The target is a polymer-forming cytoskeletal protein from Sphingomonas.

Target sequence: MTDQAQTLPSAGTFSGIVDGDARVRAGSSLEVKGIIGGDLIVEDGAEVRISGIVDGRVRFDDAKVDITGIVGE

Starting antibody Fv, with VH and VL each numbered sequentially: VH: EVQLVQSGAEVKKPGSSVKVSCKASGGIFNRYNISWVRQAPGQGLEWMGVILIFIDLTNYAQKFQGRVTITADESTSTAYMELSSLRSEDTAVYYCARDLRRQLTIGYWGQGTLVTVSS VL: NFMLTQPHSVSESPGKTVTISCTRSSGSITSRPVQWYQQRPGSAPTTVIYENNKRFSGVPDRFSGSIDSSSNSASLTISGLKTEDEADYYCQSIDLDLLVYVFGGGTKLTVL

Modelled complex:
């Protein structure tokens, strides 16, 4: 985990580009359709659907994660 | 086996358009990112643009903005690059290139398509 | 976006070692992976190195890639030079914020 991870919006659809790691905060309900250049960190209690591209890993423990897109690892 | 097979050489007049095709095999086509890169005689590699097929996103180098269109047809596993308003300096070999398993990293290259623009 | 600067040409004798540099103009060389491509005369480019230092399938181990963060550069090193190594070499990275693939200007390697 880096302290430079960009926090994503808590709801809706993210369609942008993050050059590095990104974070989905607890309580979020988000579709990630854009591009994450590093890891996607999903905090416990978040719900995320990954329909875009994550170049690194998707890291989570106790979260709802649905991957329909492309993950590098 | 990964293969990118491009359409044949073309001779075009100034002011016209050219559309080069790139048929991909190996893997799942809509998981590909396809770049187009050209090389004028005696010159280096010049990136023109990319299509991220899965998310239907295209982006073009500023130099070609407004003249280039990159598309993909999933039913035929074929990507296309169309360059309009051709000039003599557009004479080049045009390559399609596909990213590796690690996204956003070019790994595989087509054989190239010579486009000659002359009057 | 940033530029990748390579020497225009390098030359060295068979059996010797050559290093081709690739210097990034702005931002850190470590922010995105660097690739290296070989292009023999009349041929399409082929991948030699990806992800800074990983050799592509079929590439001899005398080819290696490295990163030097202090000089903000990547390097391709070819040891035990053979005449078949005579080619143009390009480095490449990505400016992900702009979604732009950046190529270096290319280096002509001559094996004398």
């Amino acid at each position: 985990m880096t302290d430079q991870a960009q926090t994503l919006p808590s709801a809706g659809t993210f369609s942008g580009i993050v050059d590095g790691d990104a974070r989905v905060r607890a309580g979020s309900s988000l579709e990630v359709k854009g591009i994450i250049g590093g890891d996607l960190i999903v905090e416990d209690g978040a719900e995320v659907r990954i329909s875009g591209i994550v170049d690194g890993r998707v890291r989570f423990d106790d979260a709802k994660v649905d991957i329909t897109g492309i993950v590098g690892e | 086996e990964v293969q990118l097979v491009q359409s044949g050489a073309e001779v075009k007049k100034p002011g016209s358009s050219v559309k080069v095709s790139c048929k991909a095999s190996g893997g799942i086509f809509n998981r590909y990112n396809i770049s187009w890169v050209r090389q004028a005689p005696g010159q280096g590699l010049e990136w023109m643009g990319v299509i991220l097929i899965f998310i239907d996103l295209t982006n073009y180098a500023q130099k070609f903005q407004g003249r280039v269109t990159i598309t993909a047809d999933e039913s035929t596993s074929t990507a296309y690059m169309e360059l309009s308003s051709l000039r003599s300096e557009d004479t080049a070999v045009y390559y399609c290139a596909r990213d590796l398993r690690r996204q956003l990293t070019i790994g595989y290259w087509g054989q190239g398509t010579l486009v000659t623009v002359s009057s | 976006n940033f530029m990748l600067t390579q020497p225009h040409s390098v030359s060295e004798s068979p059996g010797k070692t050559v290093t081709i540099s690739c210097t990034r103009s702005s931002g850190s060389i470590t922010s995105r992976p660097v690739q290296w491509y070989q292009q023999r005369p009349g041929s399409a480019p082929t991948t030699v190195i990806y992800e800074n230092n990983k050799r592509f399938s079929g590439v001899p181990d005398r080819f290696s890639g490295s990163i030097d963060s202090s000089s903000n550069s990547a390097s391709l090193t070819i040891s035990g030079l053979k005449t078949e190594d005579e080619a143009d070499y390009y480095c490449q990275s990505i400016d992900l914020d702009l979604l732009v693939y950046v190529f270096g200007g290319g280096t002509k390697l001559t094996v004398l």

Every structure and every effect on binding described here comes from computation, not from experiment.

## Design 1: VH R31L

VH Arg31, in CDR-H1, hydrogen-bonds to the backbone of target Gly69 and rests against Ile70. With leucine in its place, the variant is predicted to be a worse binder than the starting design. No reliable pose emerges, but a leucine side chain cannot donate that hydrogen bond, which may explain the loss.

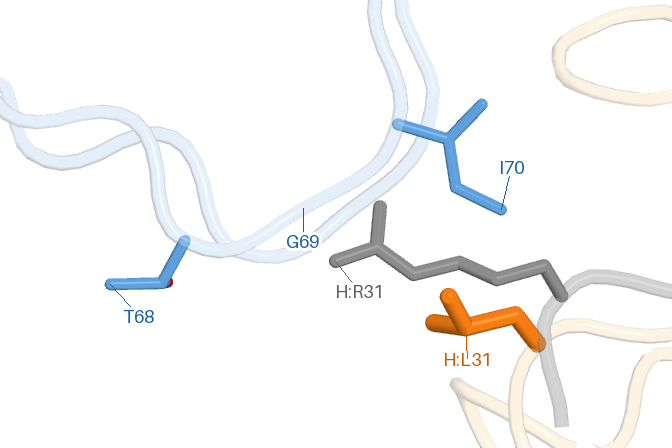
VH R31L beside target Thr68, Gly69 and Ile70, with the old side chain gray, the new one orange and target residues blue. Only one of the repeated predictions is pictured each time, with dashes for its possible hydrogen bonds; the discussion ignores those that don't recur across predictions.

## Design 2: VL L99I

VL Leu99, in CDR-L3, only grazes target Ile17 and Ile35. What the change to isoleucine produces is weaker predicted binding. The new side chain cannot be placed with confidence, and such faint original contacts do not explain the result.

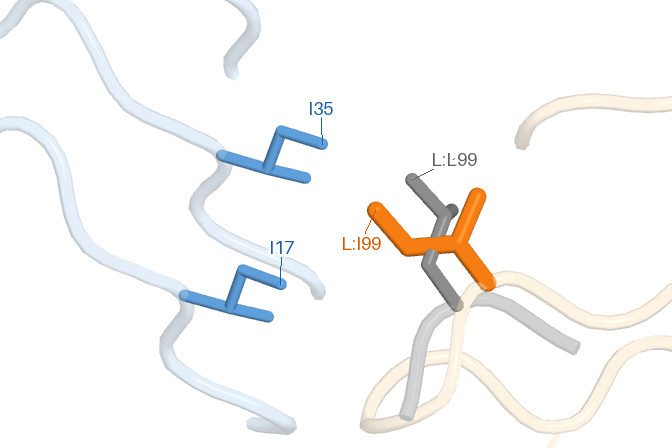
VL L99I with target Ile17 and Ile35.

## Design 3: VL L99Y

Tyrosine now replaces the same leucine beside target Ile17 and Ile35. L99Y makes modelled binding much weaker, and the geometry is again uncertain. Together, the two replacements suggest a space that suits leucine's shape better than either a branch near the backbone or a bulky ring.

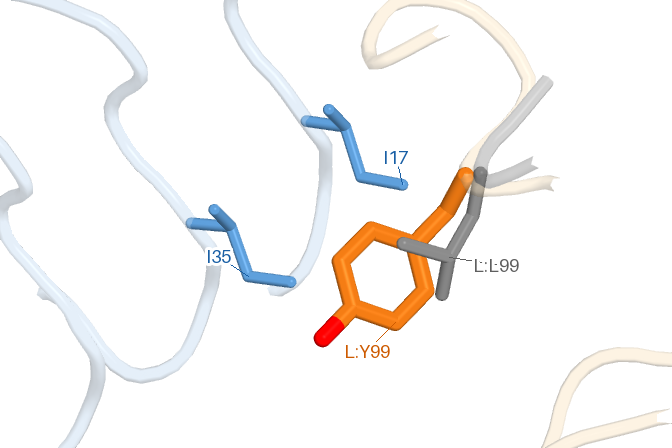
VL L99Y with target Ile17 and Ile35.

## Design 4: VH F54Q and VL R32L

VH Phe54, in CDR-H2, lies against target Thr68, Gly69 and Ile70. VL Arg32, in CDR-L1, forms a salt bridge with target Asp55 and a hydrogen bond to the Gly37 backbone. The double variant is predicted to be a far worse binder and has no dependable pose. It gives up both a nonpolar surface and a charge pair, and either could be responsible.

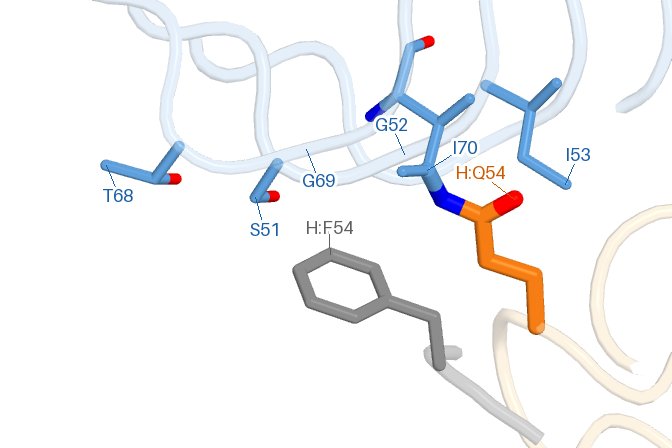
VH F54Q among target Ile53, Thr68, Gly69 and Ile70.

## Design 5: VH N33L

VH Asn33, in CDR-H1, has no persistent contact with the target. Changing it to leucine leaves computed binding essentially unaltered. Leucine does not engage the target either, so its nonpolar surface presumably goes unused. Asparagine stays.

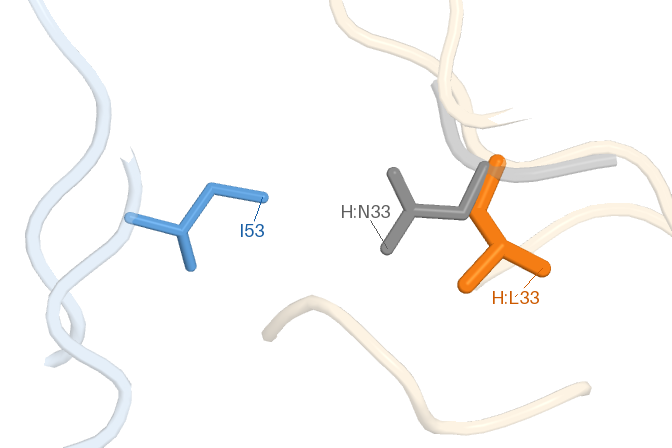
VH N33L near target Ile53.

## Design 6: VH L104I

VH Leu104, in CDR-H3, brushes target Ile35. L104I makes predicted binding scarcely different. Isoleucine lightly touches target Ile35 and Asp55, while VH Arg31 loses its hydrogen bond to target Gly69. Rearranging the same atoms apparently adds little packing, and the starting design remains the current lead.

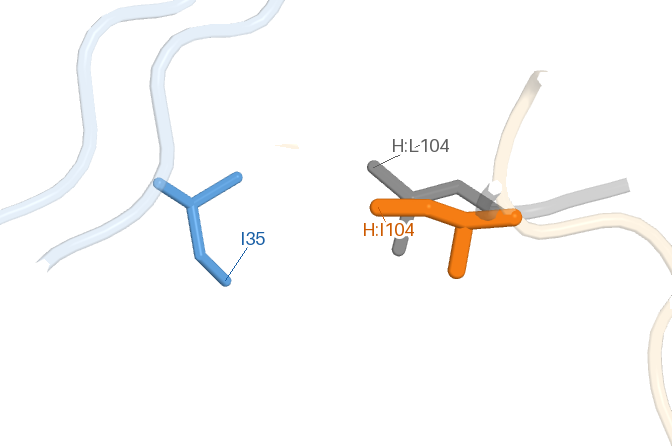
VH L104I beside target Ile35.

## Design 7: VH R31I and VL L96K

VH Arg31 meets target Gly69 and Ile70, while VL Leu96, in CDR-L3, sits against target Ile17 and Asp19. The variant carrying both changes is expected to be a far worse binder than the current lead. Its pose is unresolved. Lysine might in principle pair with Asp19, but any such benefit seems outweighed by losing leucine's packing, arginine's hydrogen bond, or both.

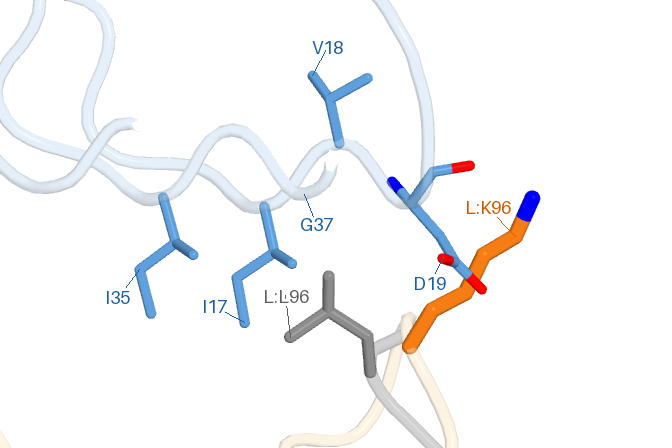
VL L96K, laid onto the earlier design's pose, near target Ile17, Asp19 and Ile35.

## Design 8: VH F54I

Isoleucine replaces VH Phe54, whose ring covers target Thr68, Gly69 and Ile70. What F54I produces is tighter predicted binding. The new side chain keeps the contact with Ile70 and trades the other two for target Ile53. A compact, branched hydrocarbon probably nests against these two isoleucines better than a flat ring does. This design becomes the current lead.

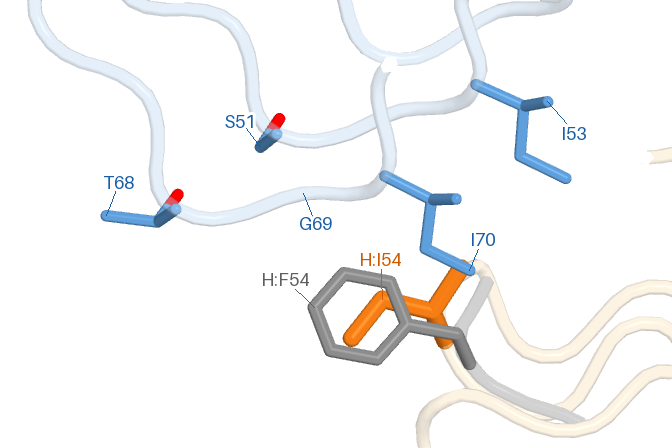
VH F54I with target Ile53, Thr68, Gly69 and Ile70.

## Design 9: VH L57M and VL L99Q

In the current lead, VH Leu57 of CDR-H2 skims target Ile35, and VL Leu99 now packs against it. L57M and L99Q together make computed binding much weaker. Methionine finds no lasting contact, glutamine lies against target Ile17 and Ile35, and VH Leu52 loses its hold on Ile35. A polar amide on this nonpolar patch is a plausible cost, although neither change is tested alone.

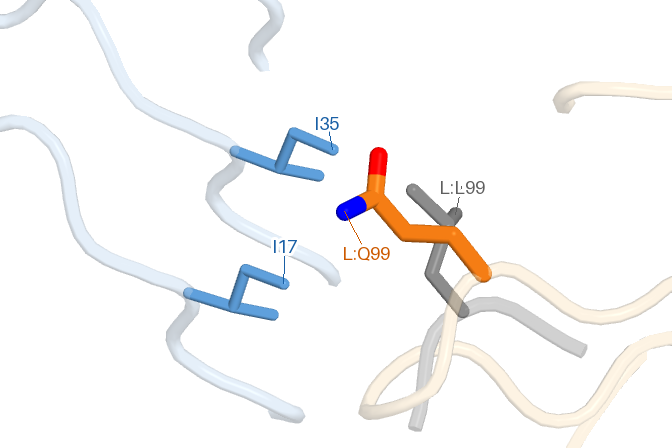
VL L99Q beside target Ile17 and Ile35.

## Design 10: VH I54R

Arginine replaces VH Ile54, which contacts target Ile53 and Ile70. This variant is modelled as a far worse binder than the current lead. No trustworthy pose is available, but a long, charged side chain is probably a poor partner for two hydrocarbon groups. The earlier design with polar glutamine here is consistent with that reading.

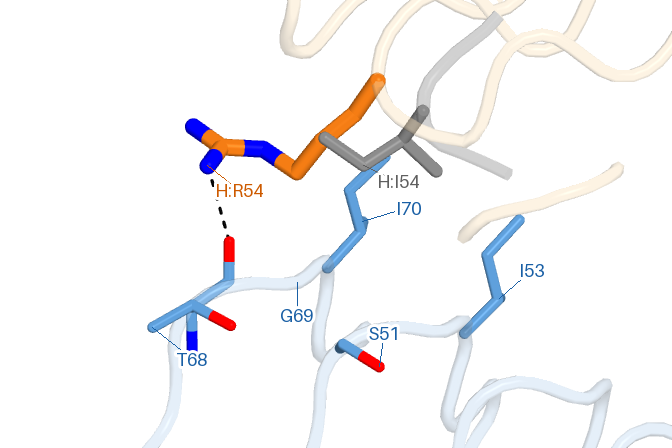
VH I54R near target Ile53, Thr68 and Ile70.

## Design 11: VH R102S and VL R32T

VH Arg102, in CDR-H3, only just reaches target Asp55 and Glu73 in the current lead. VL Arg32 forms salt bridges with target Asp19 and Asp55 and bonds to the Gly37 backbone. Replacing both produces much weaker predicted binding, with no settled pose. Short, neutral side chains presumably leave the acidic groups without partners, but each arginine's share is unknown.

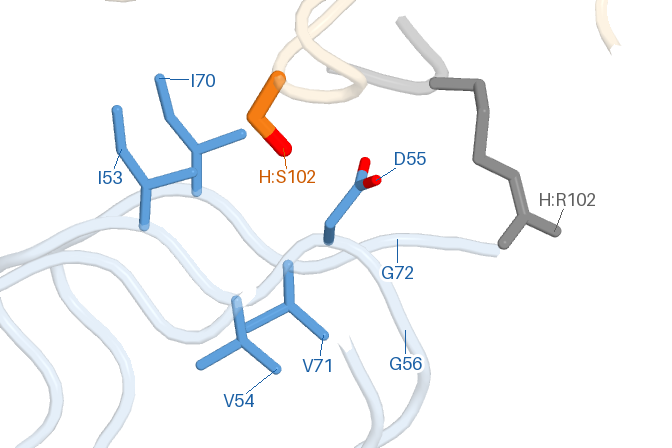
VH R102S, superimposed on the earlier design's pose, near target Ile53, Asp55 and Ile70.

## Design 12: VL S31R and VL D97S

VL Ser31, in CDR-L1, makes no stable contact, while VL Asp97, in CDR-L3, holds its negative charge close to target Asp19. The two changes make modelled binding stronger. VL Arg31 lies against Asp19, forming a salt bridge and a hydrogen bond to its backbone, and VL Ser97 lightly touches target Ile17 and Asp19. Added attraction and relieved repulsion may both contribute. The pair is carried forward in the current lead.

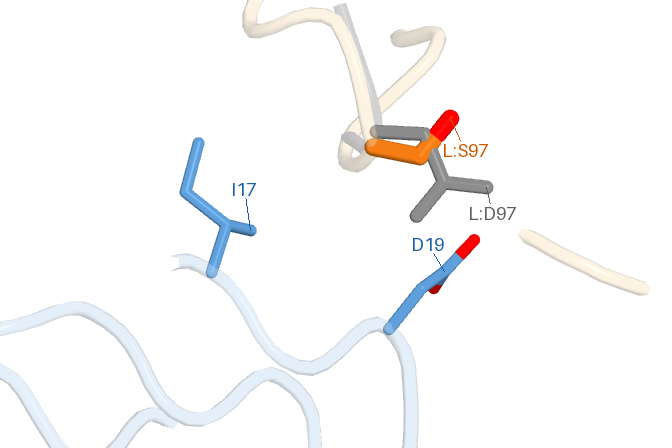
VL D97S beside target Ile17 and Asp19.

## Design 13: VL L96D and VL S97Y

VL Leu96 rests on target Ile17 and Asp19, which VL Ser97 merely grazes. With aspartate and tyrosine in these places, the variant is predicted to be a far worse binder. Its pose is uncertain. Aspartate would remove nonpolar packing and return a negative charge to the vicinity of Asp19, and tyrosine may add crowding.

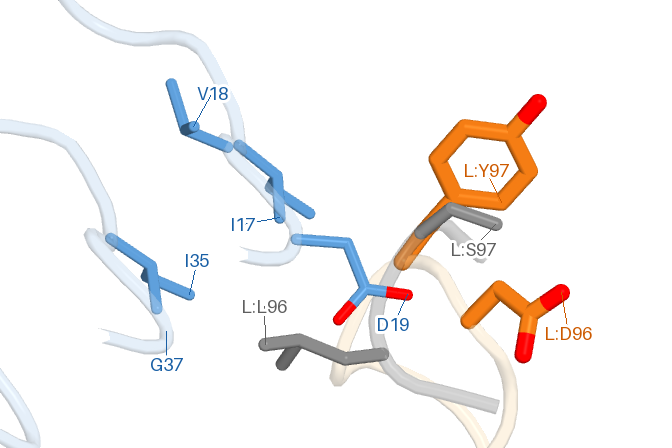
VL L96D and S97Y, laid onto the earlier design's pose, near target Ile17, Asp19 and Ile35.

## Design 14: VH N33W and VL L96V

VH Asn33 now brushes target Ile53, and VL Leu96 contacts target Ile17 and Asp19. What these changes produce is weaker computed binding. Tryptophan reaches target Ile70 and VH Leu104 gains contact with target Asp55, but valine keeps only Asp19. VH Ile54 and Gln103 also lose their packing against Ile53, and Gln103 against Ile70. The large ring may disturb its neighbours, while valine seems too short to cover Ile17.

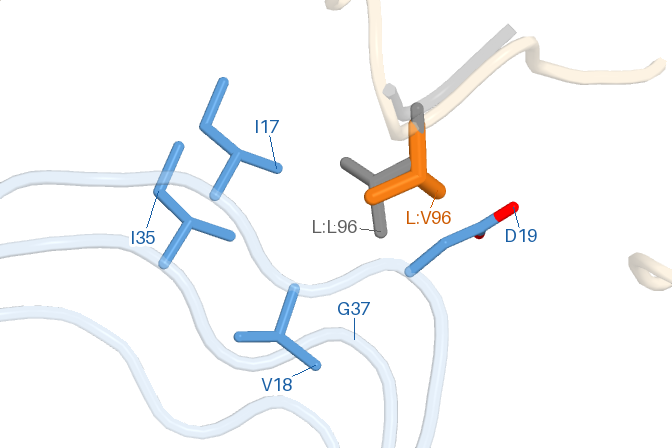
VL L96V with target Ile17, Asp19 and Ile35.

## Design 15: VH I55T and VH R102L

VH Ile55, in CDR-H2, lies against target Ile35 and Gly52, and VH Arg102 now forms a salt bridge with target Asp55. I55T and R102L make predicted binding weaker. Threonine contacts target Gly52 and Ile53, and leucine settles on target Ile70. These contacts apparently fail to repay the combined loss of the charge pair and the Ile35 packing.

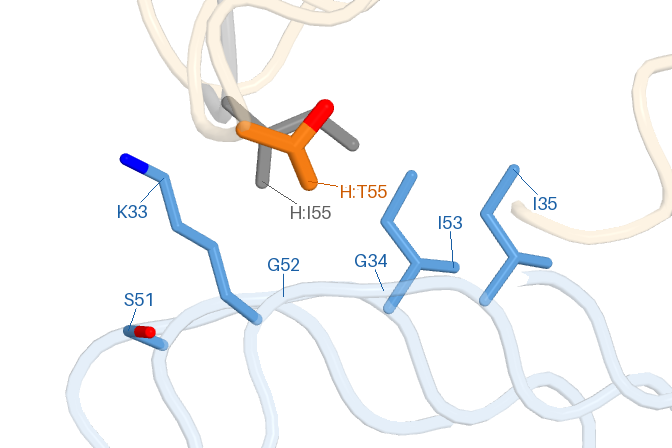
VH I55T among target Ile35, Gly52 and Ile53.

## Design 16: VH L104F

Phenylalanine replaces VH Leu104, which still makes only glancing contact with target Ile35. This variant is predicted to be a better binder than the current lead, and the change is kept. The ring packs against Ile35, while VH Gln103 shifts its packing from target Ile70 to Asp55. The larger side chain probably spans a gap that neither leucine nor isoleucine fills.

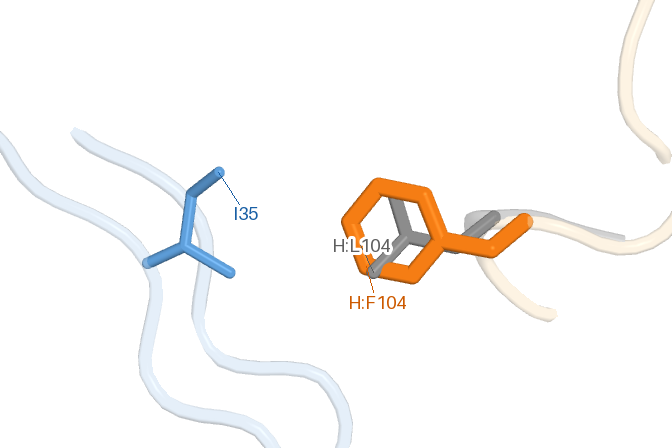
VH L104F beside target Ile35.

## What the target wants

Design 16 is the best overall, combining VH F54I and L104F with VL S31R and D97S. Its predicted binding is far better than that of the start, and its interface is modelled with confidence.

Final sequence: VH: EVQLVQSGAEVKKPGSSVKVSCKASGGIFNRYNISWVRQAPGQGLEWMGVILIIIDLTNYAQKFQGRVTITADESTSTAYMELSSLRSEDTAVYYCARDLRRQFTIGYWGQGTLVTVSS VL: NFMLTQPHSVSESPGKTVTISCTRSSGSITRRPVQWYQQRPGSAPTTVIYENNKRFSGVPDRFSGSIDSSSNSASLTISGLKTEDEADYYCQSIDLSLLVYVFGGGTKLTVL

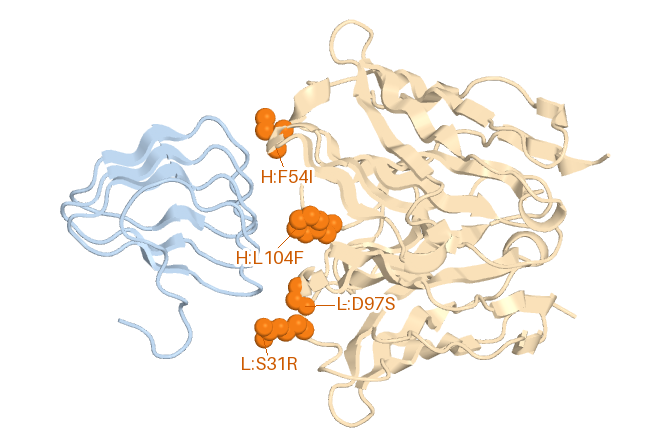
The whole final complex, with the target pale blue, the binder pale orange and side chains that differ from the start as orange spheres.

The predictions favor well-fitted nonpolar side chains over target Ile17, Ile35, Ile53 and Ile70. VH Leu52, Ile55 and Phe104 join VL Leu96 and Leu99 around Ile35, with Leu96 also covering Ile17, and VH Ile54 spans Ile53 and Ile70. Shape preferences are local: isoleucine does better than phenylalanine at VH 54, phenylalanine better than leucine at VH 104, and leucine better than isoleucine or tyrosine at VL 99.

They also favor arginines facing the target's acidic groups and accessible backbone. VL Arg31 pairs with Asp19, VL Arg32 and VH Arg102 with Asp55, and VH Arg31 bonds to Gly69. VH Arg101 pairs with target Glu73 and the VH Gln103 backbone bonds to Asp55, although neither position is varied.

The computed results argue against polar or charged side chains on the isoleucine surface, negative charge near target Asp19, and removal of the interface arginines, though several of these cautions rest on paired changes.